# Fitting a minibinder to Peptidase M15

This site on Peptidase M15, from Pseudomonadota, posed a problem of mixed chemistry. Greasy helical side chains lay beside loops carrying both positive and negative charges, so a binder had to cover hydrocarbon without stranding polar groups away from water.

The target sequence: MKKPATVQALEDLGRVRLSKHFFMRDFLYSEISQIEGIPNIPEYPDRAIEAGRGLCGQLLEPLQERFGRIHIRSAYRAPAVNARGAENNNQYSCAANEKNYAEHIWDYPDAEGHLGGYCLHRGAGIAALV

The starting 79-residue minibinder: SLMEQLLDLIDKEVQEVVDEGVDVSEDEFNMPPEQKKKREKIAKKLEKILKNLPEGARKTIISIILDVIFELALKKMLN

Here is the predicted structure of the unmutated complex.
Amino acid sequence: MKKPATVQALEDLGRVRLSKHFFMRDFLYSEISQIEGIPNIPEYPDRAIEAGRGLCGQLLEPLQERFGRIHIRSAYRAPAVNARGAENNNQYSCAANEKNYAEHIWDYPDAEGHLGGYCLHRGAGIAALV
Amino acid sequence: SLMEQLLDLIDKEVQEVVDEGVDVSEDEFNMPPEQKKKREKIAKKLEKILKNLPEGARKTIISIILDVIFELALKKMLN
Repeated sequence: MKKPATVQALEDLGRVRLSKHFFMRDFLYSEISQIEGIPNIPEYPDRAIEAGRGLCGQLLEPLQERFGRIHIRSAYRAPAVNARGAENNNQYSCAANEKNYAEHIWDYPDAEGHLGGYCLHRGAGIAALV
Repeated sequence: SLMEQLLDLIDKEVQEVVDEGVDVSEDEFNMPPEQKKKREKIAKKLEKILKNLPEGARKTIISIILDVIFELALKKMLN
């Protein structure tokens, strides 16, 4: 899937099902993005989808089954959105981008080359959860 | 299982936040100092439980579990 460049393409990304109760749109909202006017769009949507499927299937679905409906507050942040949130002297107090690769910035690898949710989805850490 | 350990820890920590009367806010970016301190304590417990997971997965799981704990605690305090 290419990076969405139109409203329709972004809506199509949002309709991607990640798990039984969660869709990609549940994770694309960002308060920072809305306040600062910075688009919160994954550069690599297929990587973001894979990360989201691992997160939702392996963690969020069990949590929701045990505790009921869970609201998603802050989930995916594009690098520019997170960078703005990490700037000094603002109200957001986000960690710098290098600490958020594979965390909030799902589609970019961390320092060890892992994508967000990679270990959850492929079972490296997930076998320990089950 | 590890998932069951996590679920049980969440139940315990939610009740503890409620019983201690920790000042909890829905505001993601202006967390009360009591909530921040309790969040840090719980995060340390979670790091020990999750120490064998890759760092990315560990950080993601901890962040989400902390958010769930305080959301659930706030709901109980308001009811």

Structures were modelled, and whether a replacement strengthened, weakened or preserved binding was decided by computation rather than measurement. Each trial began from the incumbent, the best design up to that point.

## Ile61Val

Predicted binding after Ile61Val was essentially unchanged. In the binder's third helix, both side chains rested against target Leu59, suggesting that isoleucine's extra carbon was dispensable. The starting design remained the incumbent.

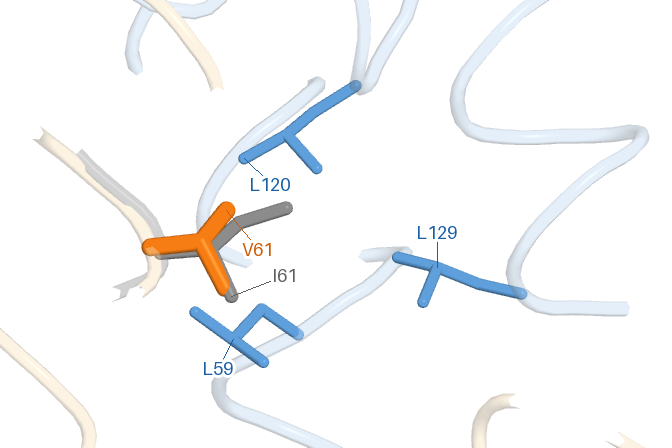
Ile61Val near target Leu59, Leu120 and Leu129, with the old side chain gray, the new one orange and target residues blue. Here and below, any dashes link polar atoms that lie close in one sampled model; the text counts only contacts that most of the models share.

## Leu53Ala

Leu53Ala moved predicted binding neither up nor down. Shortening this loop residue removed its packing against target Gly125, while binder Glu28 picked up contact with target Arg73. The leucine contact was apparently expendable, but the incumbent stayed.

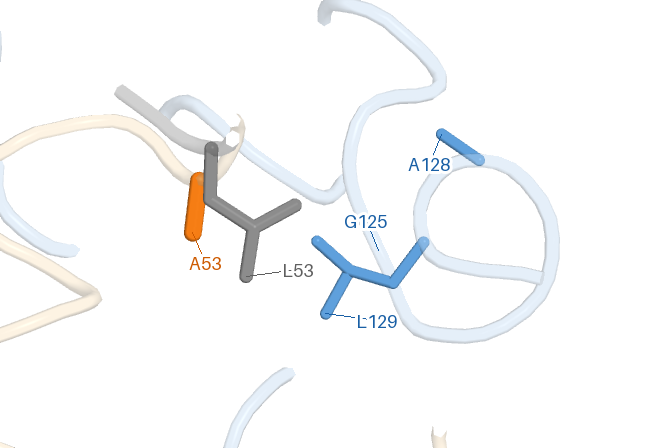
Leu53Ala near target Gly125, Ala128 and Leu129.

## Asp8Leu/Ile10Gln/Leu53Gln

Asp8Leu/Ile10Gln/Leu53Gln gave a far weaker predicted binder than the incumbent and was discarded. In the first helix, Asp8 had formed a salt bridge with target Arg66 and Ile10 had packed against target Phe67; loop residue Leu53 had met target Gly125. The variant could not be placed reliably on the target, and this trial alone could not apportion blame.

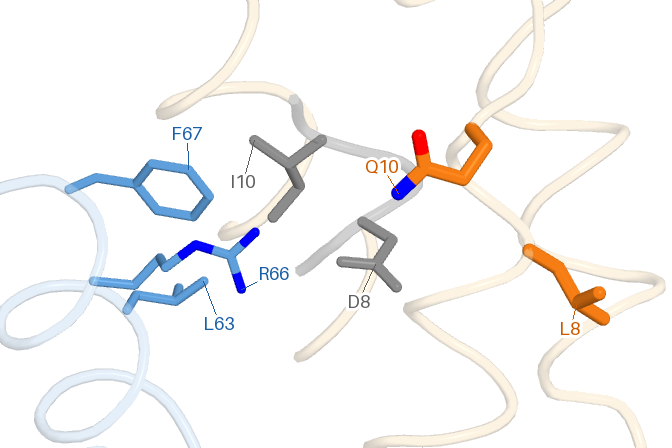
Ile10Gln and Asp8Leu overlaid on the earlier pose, near target Leu63, Arg66 and Phe67.

## Glu55Gln

For modelled binding, Glu55Gln was inconsequential and was not retained. This third-helix glutamate had no lasting target contact, and glutamine only grazed target Glu103. Removing a negative charge near an acidic loop can relieve repulsion, but perhaps this one was too peripheral to matter.

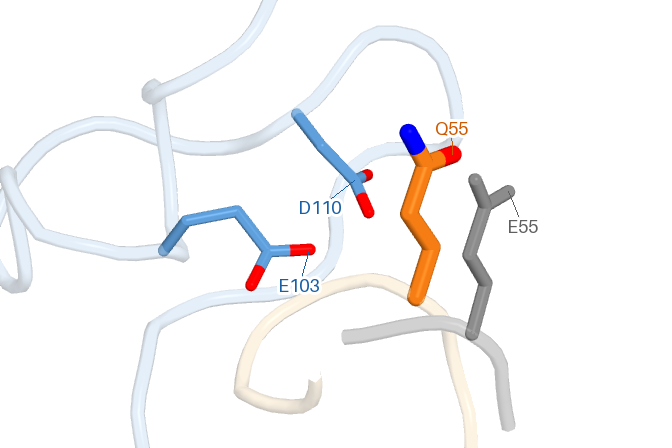
Glu55Gln near target Glu103 and Asp110.

## Ser1Trp

Ser1Trp greatly loosened the binder's predicted hold and was rejected. The terminal serine had brushed target Leu129 and Val130, whereas tryptophan found no steady partner. The binder shifted, and its Leu2 lost contact with target Leu129. The bulky ring may have been hard to accommodate in the original arrangement.

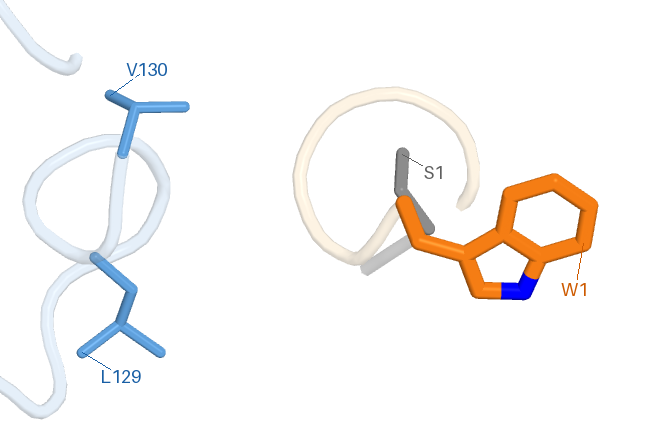
Ser1Trp near target Leu129 and Val130.

## Leu2Val

With Leu2Val installed, the binder was expected to match the incumbent, which stayed. Valine preserved the first helix's packing against target Leu129, and binder Ala57 gained contact with target Tyr118. A smaller hydrophobic group seemed sufficient here.

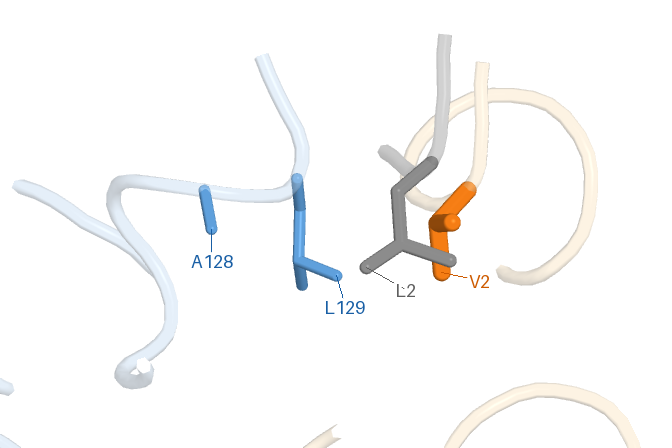
Leu2Val near target Ala128 and Leu129.

## Glu71Tyr

Computed binding after Glu71Tyr stayed about level, leaving the incumbent in place. The third-helix glutamate had packed against target His71 and hydrogen-bonded to its backbone. Tyrosine kept only the packing, so its ring may have compensated for the missing bond.

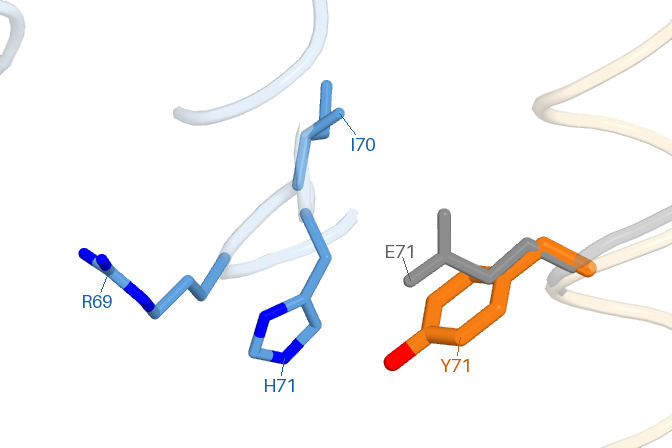
Glu71Tyr near target Arg69, Ile70 and His71.

## Phe29Tyr

Phe29Tyr made no real difference to predicted binding and was not adopted. This loop phenylalanine had lain against target Glu31, Ile32 and Tyr92; tyrosine met Gln91 and Tyr92 instead. The like-charge approach of binder Glu28 to target Glu31 also disappeared. Either aromatic ring appeared acceptable.

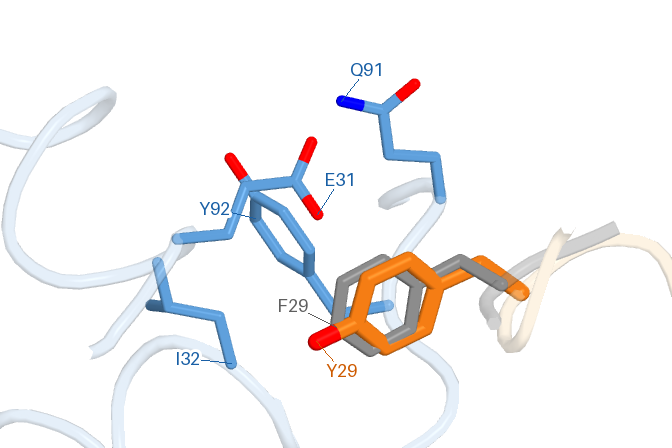
Phe29Tyr near target Glu31, Ile32, Gln91 and Tyr92.

## Leu7Gly

Leu7Gly produced a binder predicted to be comparable to the incumbent, which remained. That was surprising, since glycine tends to destabilize helices and this first-helix leucine had packed against target Leu63, Arg66 and Phe67. The backbone of Gly7 hydrogen-bonded to Arg66, and binder Met3 reached target Leu63, possibly offsetting the loss.

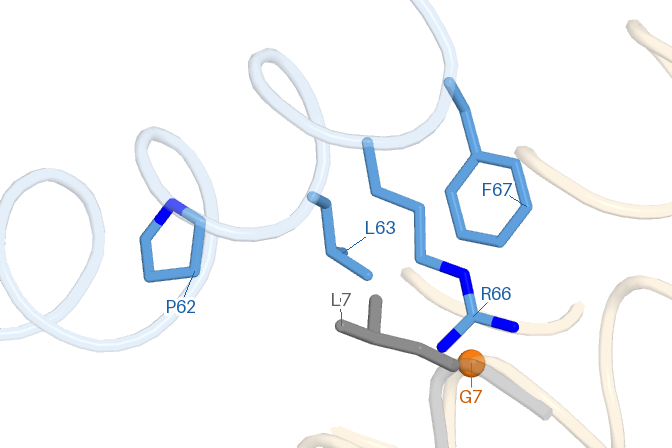
Leu7Gly near target Pro62, Leu63, Arg66 and Phe67.

## Ile64Val

For predicted binding, Ile64Val was beneficial, and the variant became the incumbent. Isoleucine had contacted target Leu55 and Leu59 from the third helix; valine kept only Leu59. Meanwhile, binder Thr60 gained a hydrogen bond to the backbone of target Ala102. The smaller side chain may have let the helix settle more comfortably.

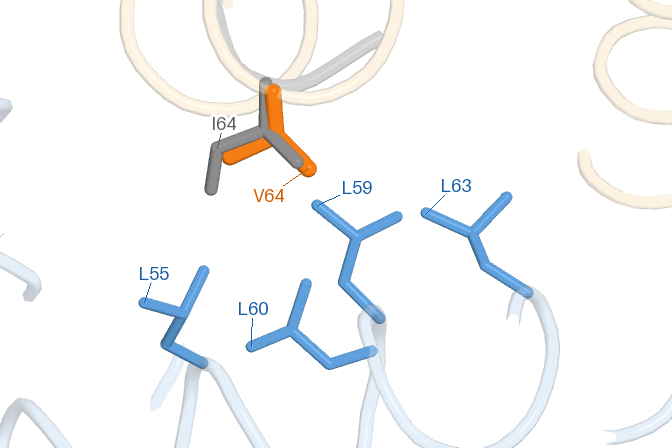
Ile64Val near target Leu55, Leu59, Leu60 and Leu63.

## Glu71Gln

Glu71Gln tightened the modelled hold and was carried forward alongside Val64. Like glutamate in the incumbent, glutamine packed against target Ile70 and His71 and hydrogen-bonded to the His71 backbone. Elsewhere, binder Ile61 gained target Ile126, while binder Pro54 lost target Cys119.

The contacts did not clearly explain the gain. A neutral amide may keep the bond at a lower cost of shedding water, which would also fit the lack of improvement from tyrosine, neutral but without that bond.

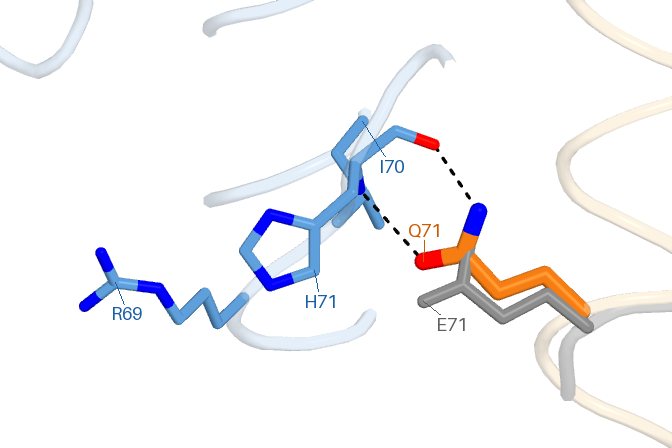
Glu71Gln near target Arg69, Ile70 and His71.

## Leu2Asn/Asp11Ile/Lys59Tyr

With Leu2Asn/Asp11Ile/Lys59Tyr, the binder was predicted to be inferior, so the incumbent stood. Leu2 had no steady contact in that incumbent, whereas Asn2 met target Ala127 and Val130 and bonded to the Ala127 backbone. In the third helix, Lys59 had skimmed target Lys99 and Glu103; Tyr59 packed against Glu103 and made a backbone hydrogen bond to it. Binder Thr60 also bonded to that glutamate as binder Ser63 let go.

In the first helix, Ile11 kept the packing against target Phe67 but lost the salt bridge to target Arg66, and the bridge from binder Asp8 vanished too. Losing this charge pairing may have outweighed the additions, although no replacement was tested alone.

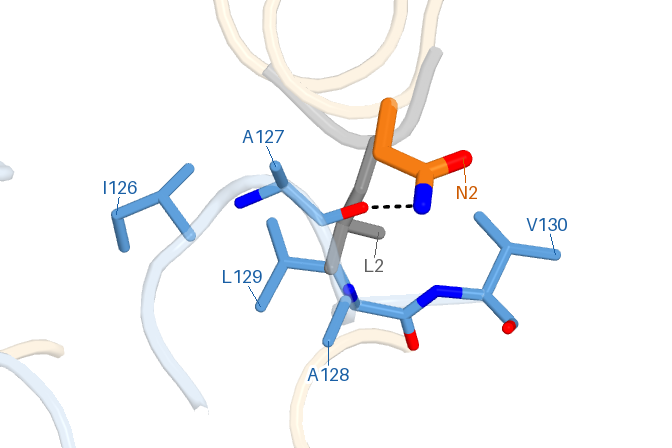
Leu2Asn near target Ala127, Leu129 and Val130.

## Asp8Glu/Ser25Thr/Glu26Asp

Predicted binding after Asp8Glu/Ser25Thr/Glu26Asp was much the same, and the incumbent stayed. Glu8 lost the salt bridge to target Arg66, suggesting that this bridge was dispensable with binder Asp11 still present. In the loop, Thr25 gave up serine's faint contact with target Arg73. Asp26 kept the hydrogen bond to Arg73, which came from the binder's backbone and so needed no particular side-chain length.

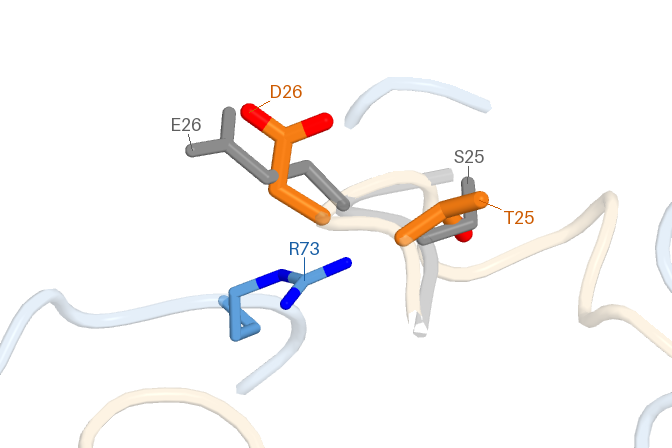
Glu26Asp and Ser25Thr near target Arg73.

## Gly56Lys/Thr60Val/Lys75Arg

Gly56Lys/Thr60Val/Lys75Arg pushed predicted binding upward, and all three third-helix replacements entered the incumbent. Gly56 had scarcely reached target Ala102. Lys56 formed salt bridges with target Asp110 and Glu112, hydrogen-bonded to His114 and packed against Cys119, a natural role for a long chain with a positive tip.

Val60 traded threonine's bond to the target Ala102 backbone for packing against Ala102 and Glu103, while binder Ser63 stopped packing against Glu103. Arg75 bonded to the backbone of target Arg69, which lysine had only brushed. The new salt bridges were a plausible contributor, but the credit belonged to the set.

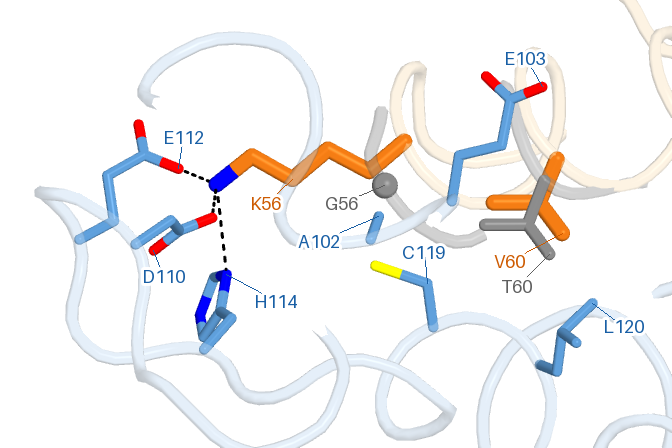
Thr60Val and Gly56Lys near target Ala102, Glu103, Asp110, Glu112 and His114.

## Lys56Gly/Gln71Met/Arg75Lys

Lys56Gly/Gln71Met/Arg75Lys yielded a weaker predicted binder and was dropped. Gly56 surrendered the contacts with target Asp110, Glu112, His114 and Cys119, and binder Glu55 came near the like-charged Glu112. Met71 lost hold of target His71, Lys75 lost the bond to target Arg69, and hydrophobic packing thinned elsewhere. The result supported the third helix's polar contacts collectively, without ranking them.

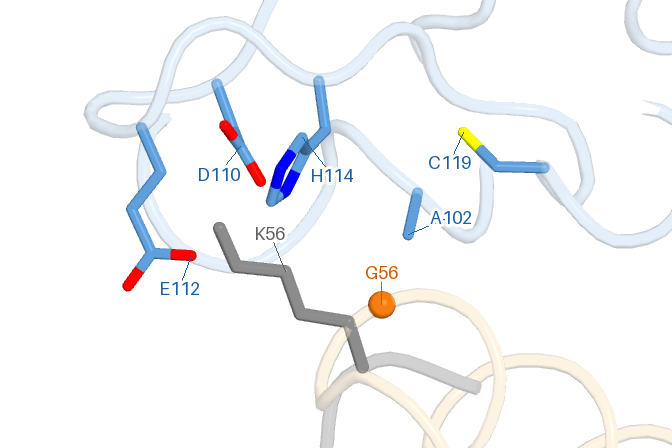
Lys56Gly near target Ala102, Asp110, Glu112, His114 and Cys119.

## Ile10Gln

For predicted binding, Ile10Gln was severely harmful and was rejected. Isoleucine had packed against target Phe67 from the first helix; with glutamine, no trustworthy bound arrangement emerged. A polar amide probably suited this aromatic surface poorly, or disturbed the binder's own packing. The same replacement could therefore have been enough to sink Asp8Leu/Ile10Gln/Leu53Gln.

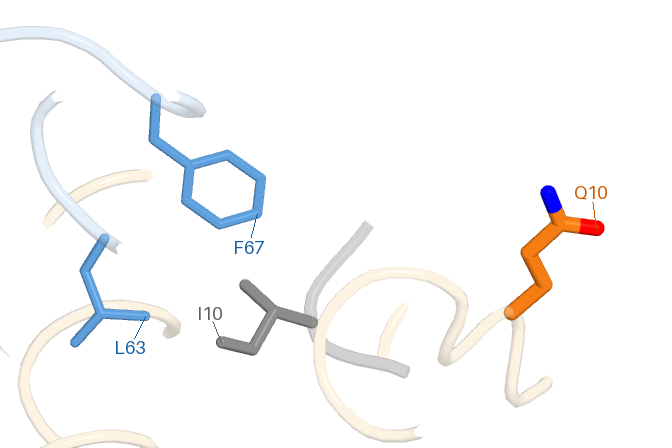
Ile10Gln overlaid on the earlier pose, near target Leu63 and Phe67.

## What the target wants

The best design carried Gly56Lys/Thr60Val/Ile64Val/Glu71Gln/Lys75Arg. Its interface was modelled with confidence, and its predicted binding was far better than the starting design's.

Its sequence: SLMEQLLDLIDKEVQEVVDEGVDVSEDEFNMPPEQKKKREKIAKKLEKILKNLPEKARKVIISVILDVIFQLALRKMLN

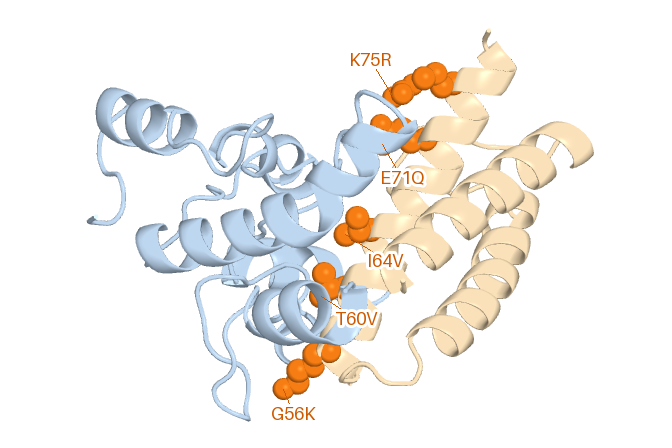
The final complex, with the target pale blue, the binder pale orange and side chains differing from the start as orange spheres.

The predictions favored hydrophobic cover for the target's helical patch, especially binder Ile10 against target Phe67 and the compact Val64 against target Leu59. Binder Met3, Leu7, Ile61, Val68 and Leu72 extended that cover, although positions 7 and 61 tolerated smaller residues. Either aromatic tried at binder position 29 served beside target Tyr92.

Around this patch, the predictions favored matched polar groups, including a neutral amide at binder position 71 for target His71. With support only from combined replacements, they also favored an acid at 11 for target Arg66, lysine at 56 for target Asp110 and Glu112, and arginine at 75 for the target Arg69 backbone, accompanied by valine at 60. They argued against a bulky tryptophan at position 1, a polar glutamine at 10, and stripping away both acidic contacts to Arg66 or the third helix's polar anchors.